User: What surface does this minibinder cover on its target, a protein-disulfide reductase from Pristionchus?

Target sequence: MASILGTVPIHKNHNLLAKDVLAGKLVLFYFSAYWCPPCRRFSKILKKFYIECRLLRPDVEVVFVSSDRSEQEMREYLSIQAEWYYLPFGHSSIPDLSRRFEVGGIPCVVVVSPSGDVISTKGRHEIEFNGETSE

Starting binder: SEVSRRRLRALRILDRLFGGDDPKKGIGAPEPDPVERIAEAVLAEATDPSDRRFLERLLARIRAAR

A model of the two together, with the target as the first chain:
Amino acid sequence: MASILGTVPIHKNHNLLAKDVLAGKLVLFYFSAYWCPPCRRFSKILKKFYIECRLLRPDVEVVFVSSDRSEQEMREYLSIQAEWYYLPFGHSSIPDLSRRFEVGGIPCVVVVSPSGDVISTKGRHEIEFNGETSE
Amino acid sequence: SEVSRRRLRALRILDRLFGGDDPKKGIGAPEPDPVERIAEAVLAEATDPSDRRFLERLLARIRAAR
């Protein structure tokens, strides 16, 4: 994780450093925006999963990566999300992560190991579809 | 129950995301106890054969990885 974000500021209730709060964690990078209707629908699904995930795997964290157009829009979106981490609005790490993970659209969930390796780029699909069925 | 259904869904998602060949990266790592206990409780209520097979296989993997 340090190789990806290192000293990048990260928020939950106040300003933190990614290296301090994400060390040893599996991270779900959640690329999303409030202006995107599929994103708003998926946020509800992700929130339900996150609640159960905290019981099962407390070493898994979510980091919201906003494509919102203003800080106010991002903060409105945060009011309907779970209390997971998020990157500061407009921070250069946001486009850097999108390029690094080759994010082609939103909503998107990229699953990253503690060492910084990409485990999956299909996290949105797994969370949205496979968890709701007995498949 | 609804709680059991939500927990089964979460177990299936976690298994798909982290249930690879490496048991140290699997659904029960690093702390298998919460996953084992929750999976056992969900299995006790499960009636669907596919759900039961999934839970039984998951529990076997957790126990074998100790």
């Amino acid at each position: 994780m340090a190789s990806i974000l290192g000293t990048v500021p990260i928020h939950k209730n106040h300003n933190l450093l990614a290296k301090d709060v994400l060390a040893g964690k599996l991270v779900l990078f959640y690329f999303s925006a409030y202006w995107c209707p599929p994103c708003r629908r998926f946020s509800k699904i992700l929130k339900k999963f996150y609640i159960e995930c905290r019981l099962l795997r407390p070493d898994v964290e979510v980091v919201f990566v906003s494509s919102d157009r203003s800080e106010q829009e991002m903060r409105e979106y945060l009011s309907i999300q779970a209390e997971w981490y998020y990157l500061p609005f407009g921070h250069s790490s946001i486009p850097d992560l999108s390029r690094r993970f080759e994010v082609g659209g939103i909503p998107c969930v990229v699953v990253v190991s503690p060492s910084g390796d990409v485990i999956s780029t299909k996290g949105r699909h797994e969370i949205e579809f496979n968890g709701e069925t007995s498949e | 129950s609804e709680v059991s259904r939500r927990r089964l869904r979460a177990l299936r998602i976690l298994d798909r995301l982290f249930g690879g060949d490496d048991p140290k990266k699997g659904i029960g790592a690093p702390e298998p106890d919460p996953v084992e206990r929750i999976a056992e409780a969900v299995l006790a209520e499960a009636t669907d054969p596919s759900d039961r097979r999934f839970l039984e296989r998951l529990l076997a993997r957790i126990r074998a990885a100790r």

Model: It covers a largely hydrophobic patch, including the target's helical Phe49, Leu56 and Ile127 and strand residues Leu26, Val60 and Val111. Charged Glu52, Arg57, Asp59 and Glu126 border it. The binder meets this surface with its first helix, a loop and part of its second helix. Every structure and outcome here is a prediction, with no measured affinity behind it. Each step alters the binder and is compared with the reference, the best design so far.

User: What's the predicted effect of isoleucine 13 to threonine, in the first helix?

Model: Negative. Like isoleucine, Thr13 lies against the target's Phe49 and Ile127, and it adds a hydrogen bond to Asn130. That bond may not repay placing a smaller, polar side chain on a greasy surface.

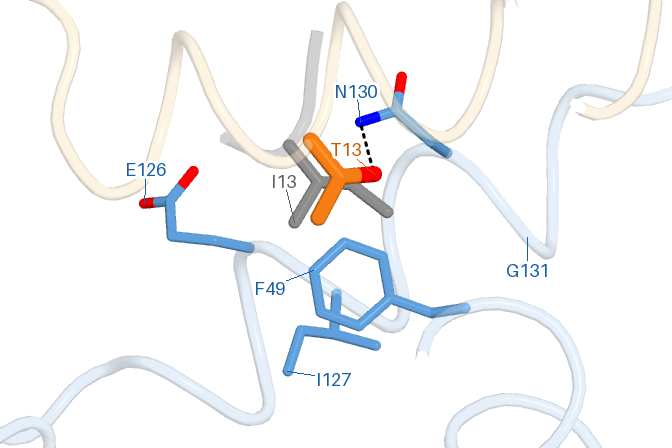
Isoleucine 13 to threonine near the target's Phe49, Ile127 and Asn130, with the old side chain gray, the new one orange and target residues blue. In every panel, a dashed line is a polar contact in that particular model; the description keeps to bonds found in a majority of the models.

User: Would you keep or drop arginine 7 to lysine, in the same helix?

Model: Drop it; predicted binding suffers. Both side chains form a salt bridge with the target's Glu52, so the contacts don't explain the loss.

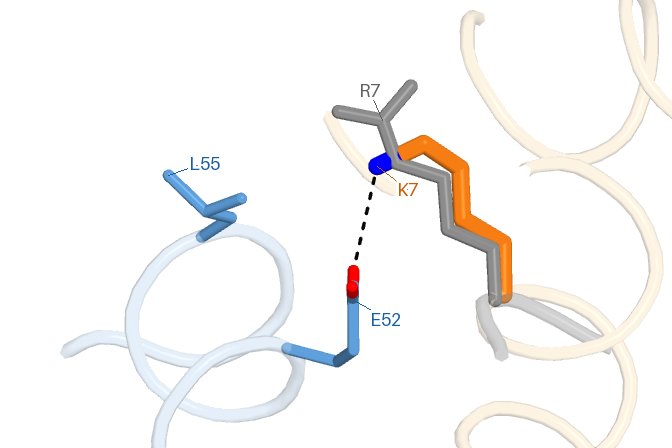
Arginine 7 to lysine beside the target's Glu52 and Leu55.

User: With proline 30 to lysine and glutamate 31 to tyrosine in the loop, does the binder hold on as well?

Model: Yes, and even better in the model, so this becomes the reference. Pro30 simply rests against the target's Asp59, whereas Lys30 forms a salt bridge with it. Glu31 has no lasting contact, but Tyr31 lies along the target's Arg57, Pro58 and Asp59. Better charge matching and broader coverage could both help, and the swaps share the credit.

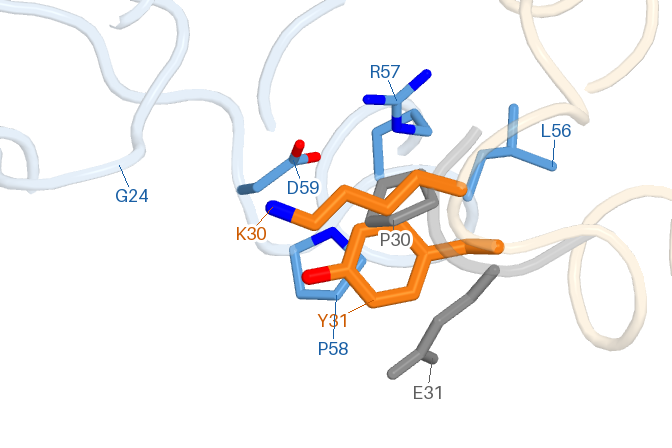
Proline 30 to lysine and glutamate 31 to tyrosine by the target's Arg57, Pro58 and Asp59.

User: How do alanine 10 to arginine and valine 35 to isoleucine, one in each helix, affect predicted binding?

Model: Very negatively. Ala10 sits against the target's Phe49 and Glu52. Arg10 gives up Phe49 and pairs with Glu52, while the binder's Arg7 loses its own bridge there. Ile35 meets the target's Leu56 as valine does, but the binder's Leu11 loses that contact. Crowding is plausible, though neither swap can be blamed alone.

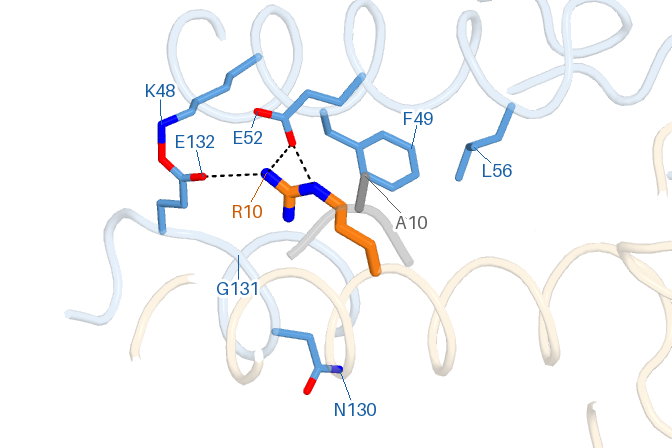
Alanine 10 to arginine near the target's Phe49, Glu52 and Leu56.

User: Is leucine 17 to tryptophan, in the first helix, one to keep or drop?

Model: Keep it; predicted binding improves, making this the reference. Leu17 only grazes the target's Phe49, Val111, Ile119 and Glu126. Trp17 settles against Phe49, Val111 and Ile119, reaches Leu26, Leu28 and Ile127, and hydrogen-bonds to Glu126. Its large ring seems to fill a hydrophobic hollow while offering its NH to the acidic rim, outweighing some contacts lost by neighbouring binder residues.

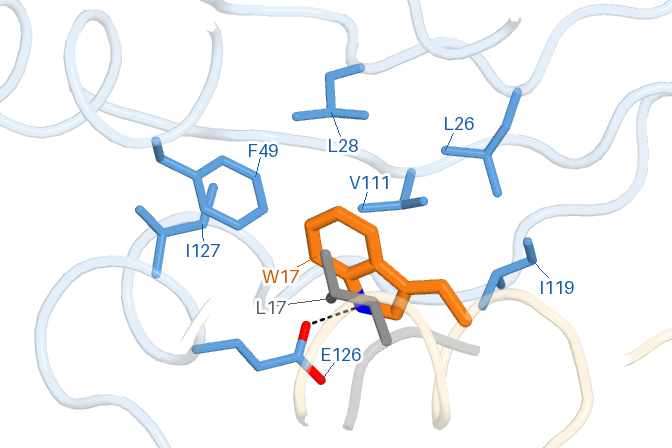
Leucine 17 to tryptophan among the target's Leu26, Leu28, Phe49, Val111, Ile119, Glu126 and Ile127.

User: Does the grip hold up with alanine 10 to asparagine and tyrosine 31 to asparagine?

Model: No, it's predicted to loosen. Where Ala10 makes only light contact, Asn10 meets the target's Phe49 and Cys53 and hydrogen-bonds to Glu52, but the binder's Arg7 loses its bridge again. Asn31 trades tyrosine's broad contact for a hydrogen bond to the target's Leu56 backbone. The new bonds apparently don't cover the losses.

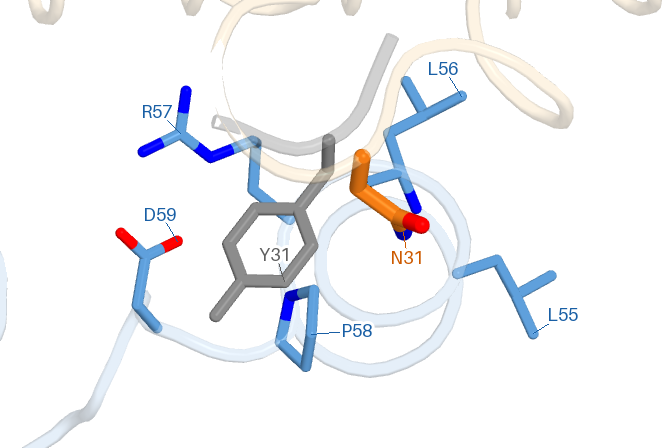
Tyrosine 31 to asparagine beside the target's Leu56, Arg57, Pro58 and Asp59.

User: What's the computed effect of leucine 11 to asparagine, isoleucine 27 to phenylalanine and lysine 30 to tyrosine?

Model: Strongly negative. Asn11, in the first helix, still touches the target's Leu56. In the loop, Phe27 gives up isoleucine's backbone hydrogen bond to the target's Arg57 and lies against Ser113 and Ile119. Tyr30 bonds to Arg57 through its backbone but cannot keep the Asp59 salt bridge. The binder's Tyr31 also loses its contacts, suggesting the loop has shifted unfavorably.

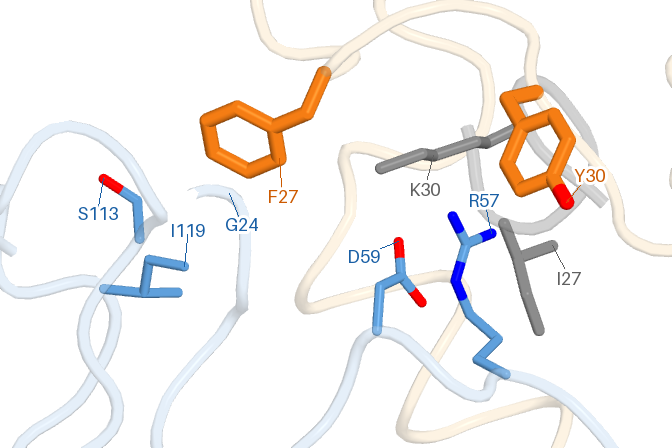
Lysine 30 to tyrosine and isoleucine 27 to phenylalanine near the target's Arg57, Asp59, Ser113 and Ile119.

User: Would you keep alanine 10 to leucine, arginine 16 to lysine and isoleucine 27 to tyrosine?

Model: Drop them; modelled binding suffers. Leu10 presses more fully than alanine against the target's Phe49, Glu52, Cys53 and Leu56. Lys16, in the first helix, turns a faint contact with the target's Glu126 into a salt bridge. However, Tyr27 leaves the target's Arg57 for Ser113 and Pro114, and the binder's Arg7 and Lys30 lose their bridges. Every larger residue tried at position 10 coincides with Arg7 letting go, hinting at limited room.

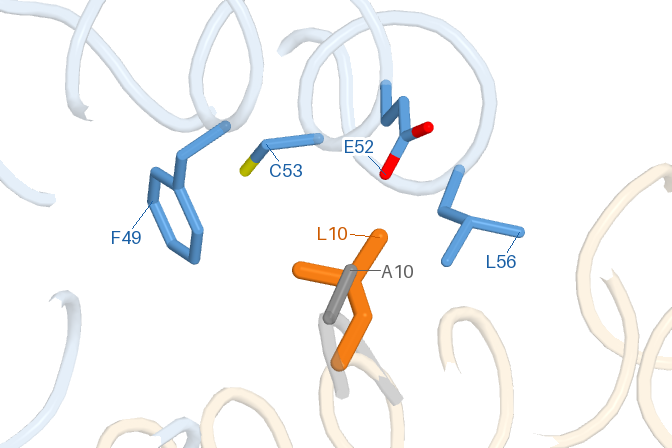
Alanine 10 to leucine against the target's Phe49, Glu52, Cys53 and Leu56.

User: Does the binder hold on as well with arginine 16 to tyrosine and phenylalanine 18 to valine, both in the first helix?

Model: No, less well in the prediction. Tyr16 lies against the target's Glu126, which arginine only brushes. Phe18 spans the target's Leu26, Arg57 and Val60, while Val18 reaches just Leu26. The binder's Trp17 also loses Leu26, and Ile27 its bond to Arg57. Valine may leave a gap, though its effect isn't isolated.

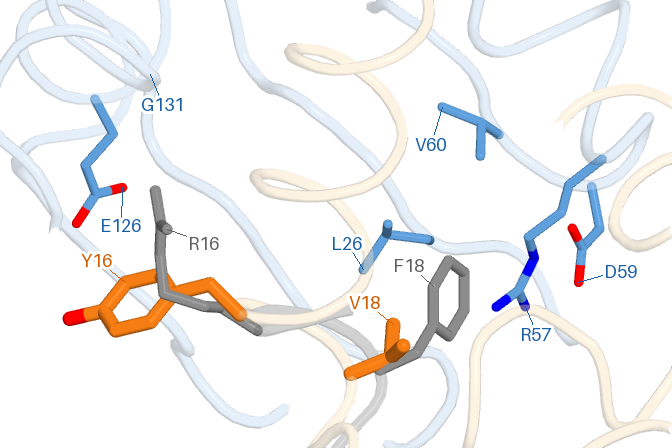
Phenylalanine 18 to valine and arginine 16 to tyrosine near the target's Leu26, Arg57, Val60 and Glu126.

User: What's the expected effect of arginine 7 to histidine, isoleucine 13 to valine and tyrosine 31 to glutamate?

Model: Negative. His7 has a hydrogen bond to the target's Glu52 in place of the salt bridge. Val13 keeps isoleucine's contacts with the target's Phe49 and Asn130. Glu31 merely skims the target's Pro58, losing tyrosine's coverage and bringing negative charge toward Asp59. Any of these could contribute.

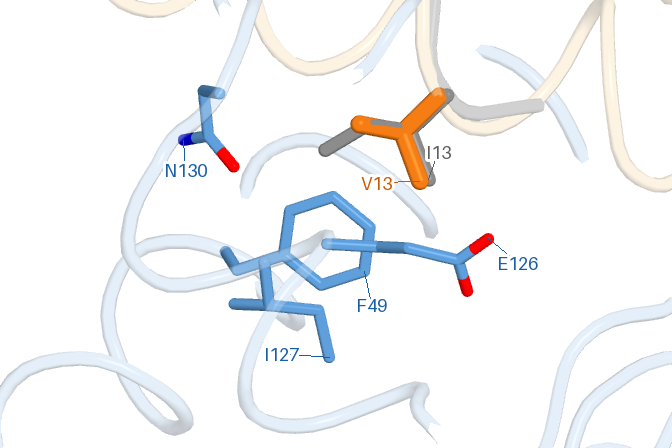
Isoleucine 13 to valine near the target's Phe49, Ile127 and Asn130.

User: Keep or drop arginine 9 to leucine, in the first helix, with valine 35 to phenylalanine?

Model: Drop them; predicted binding suffers badly. Leu9 touches the target's Asn130 as arginine does. Phe35 keeps valine's contact with the target's Leu56 and adds Arg57, while the binder's Ile38 comes off the target's Leu55. The ring may nudge the second helix, but these modest changes don't explain so large a fall.

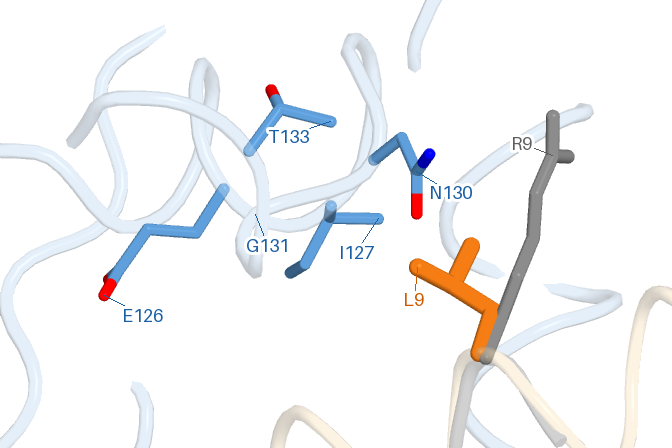
Arginine 9 to leucine near the target's Ile127, Asn130 and Gly131.

User: Does isoleucine 27 to leucine, by itself, hold on as well?

Model: Yes, about as well in the model, and the reference stays unchanged. Leu27 preserves the backbone hydrogen bond to the target's Arg57 and also leans against that residue, while the binder's Arg16 gains a bridge to the target's Glu126. These additions bring no clear benefit.

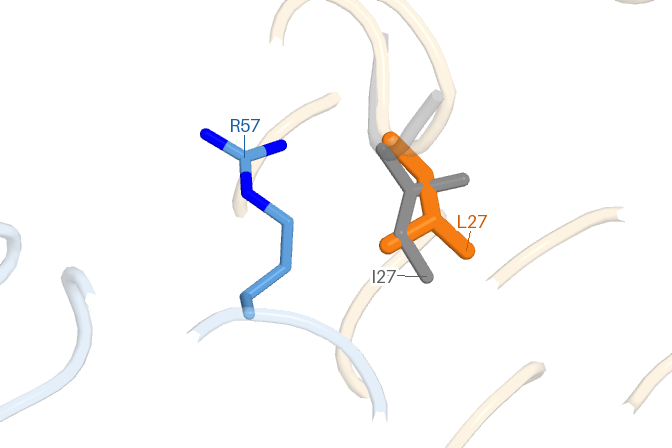
Isoleucine 27 to leucine beside the target's Arg57.

User: What's the predicted effect of leucine 14 to isoleucine, phenylalanine 18 to arginine and isoleucine 27 to valine?

Model: Sharply negative. In the first helix, Ile14 keeps leucine's contact with the target's Cys53 but loses Leu56. Arg18 abandons the target's Leu26, Arg57 and Val60 and hardly reaches Asp59. Val27 loses the Arg57 bond, and the binder's Lys30 and Tyr31 shed contacts too. Lost hydrophobic contact and a displaced loop probably both matter.

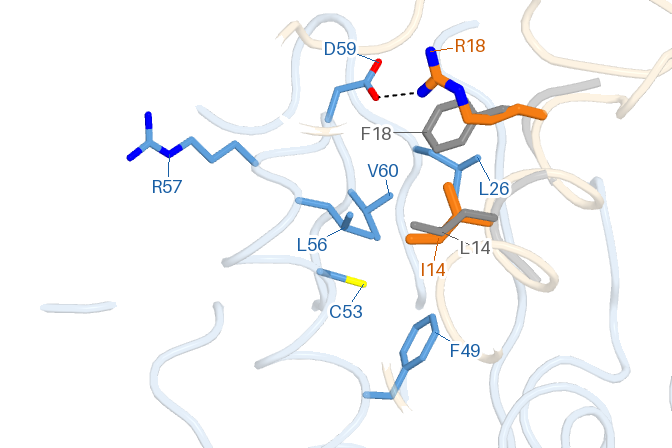
Leucine 14 to isoleucine and phenylalanine 18 to arginine near the target's Leu26, Cys53, Leu56 and Val60.

User: Would you keep arginine 6 to histidine, leucine 11 to arginine and phenylalanine 18 to tyrosine, all in the first helix?

Model: Drop them; predicted binding is far worse, and the binder can't be placed reliably. In the reference, Arg6 pairs with the target's Glu52, Leu11 touches Leu56, and Phe18 covers Leu26, Arg57 and Val60. A charge or hydroxyl could be costly on those hydrophobic spots, but the new contacts are unknown.

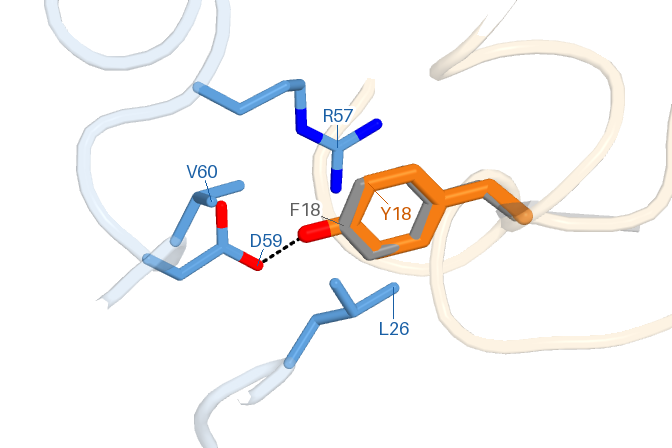
Phenylalanine 18 to tyrosine with the target's Leu26, Arg57, Asp59 and Val60.

User: Does the binder hold on as well with arginine 6 to lysine, leucine 11 to alanine and isoleucine 27 to leucine?

Model: Yes, and it's predicted to do better, so this is the new reference. Lys6 touches the target's Glu52 without arginine's salt bridge, and Ala11 retains only a trace of leucine's contact with Leu56. Leu27 keeps the Arg57 bond and lies against both Leu56 and Arg57. The binder's Arg9 gains a hydrogen bond to the target's Ile127 backbone. Since Leu27 alone is neutral, the gain seems to need one or both of the other swaps. Perhaps the smaller Ala11 makes room for it.

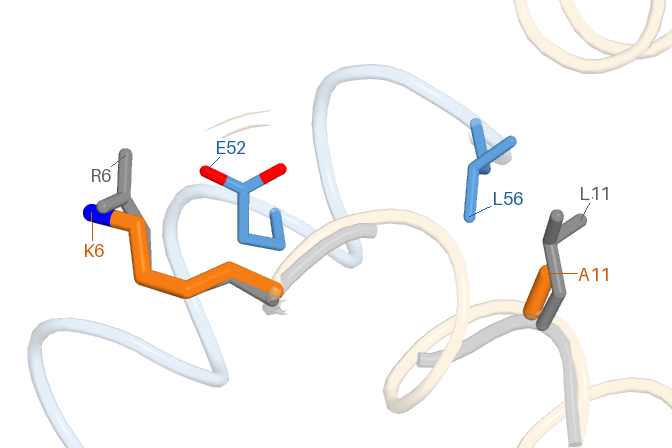
Arginine 6 to lysine and leucine 11 to alanine beside the target's Glu52 and Leu56.

User: How does proline 34 to tyrosine, in the second helix, affect modelled binding?

Model: Negatively. Pro34 just skims the target's Leu55 and Leu56, while Tyr34 presses against both and hydrogen-bonds to the Leu55 backbone. Yet the binder's Val35 loses Leu56 and Ile38 loses Leu55. The ring seems to displace its neighbours, and proline's rigidity may be missed.

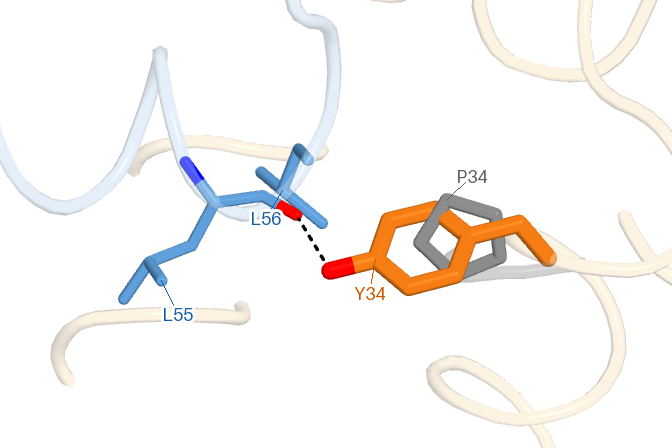
Proline 34 to tyrosine against the target's Leu55 and Leu56.

User: Keep or drop tryptophan 17 to valine?

Model: Drop it; predicted binding falls steeply, and no trustworthy placement emerges. Valine is probably too short for the hollow lined by the target's Leu26, Leu28, Phe49, Val111, Ile119 and Ile127, and its side chain cannot hydrogen-bond to Glu126.

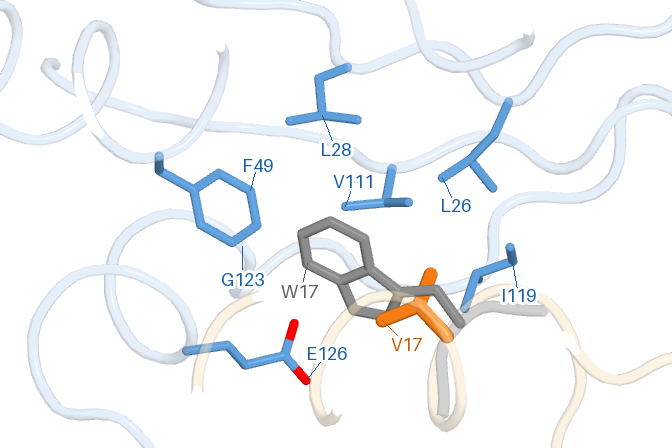
Tryptophan 17 to valine, laid onto the earlier design's pose, among the target's Leu26, Leu28, Phe49, Val111, Ile119 and Glu126.

User: Which design comes out best overall?

Model: The one carrying Lys6, Ala11, Trp17, Leu27, Lys30 and Tyr31. It is predicted to bind far better than the start, with a confidently modelled interface.

Final binder: SEVSRKRLRAARILDRWFGGDDPKKGLGAKYPDPVERIAEAVLAEATDPSDRRFLERLLARIRAAR

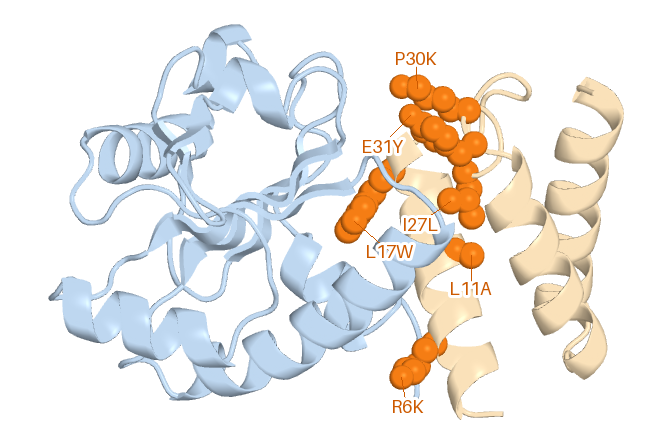
The whole final complex, with the target pale blue, the binder pale orange and side chains that differ from the start as orange spheres.

User: So what does this target want from a binder?

Model: Most clearly, the predictions favor a large aromatic at binder position 17, filling the hydrophobic hollow and bonding to the target's Glu126. Tryptophan beats both leucine and valine in single swaps. Single swaps also favor the binder's Ile13 over threonine against the target's Phe49, and Arg7 over lysine at Glu52.

Combined swaps give less certain support to the binder's Phe18 over the target's Leu26 and Val60, Leu14 against Cys53 and Leu56, and Tyr31 along Arg57 to Asp59. Leucine or isoleucine at binder position 27 preserves the backbone bond to Arg57. The binder's Lys30 is carried forward, though its salt bridge is absent from the final interface.

Near the target's Glu52, Leu55 and Leu56, the predictions favor compact binder residues: Ala10, Ala11, Pro34 and Val35. They argue against bulk there, against small or polar replacements in the hydrophobic centre, and against new contacts that dislodge existing ones.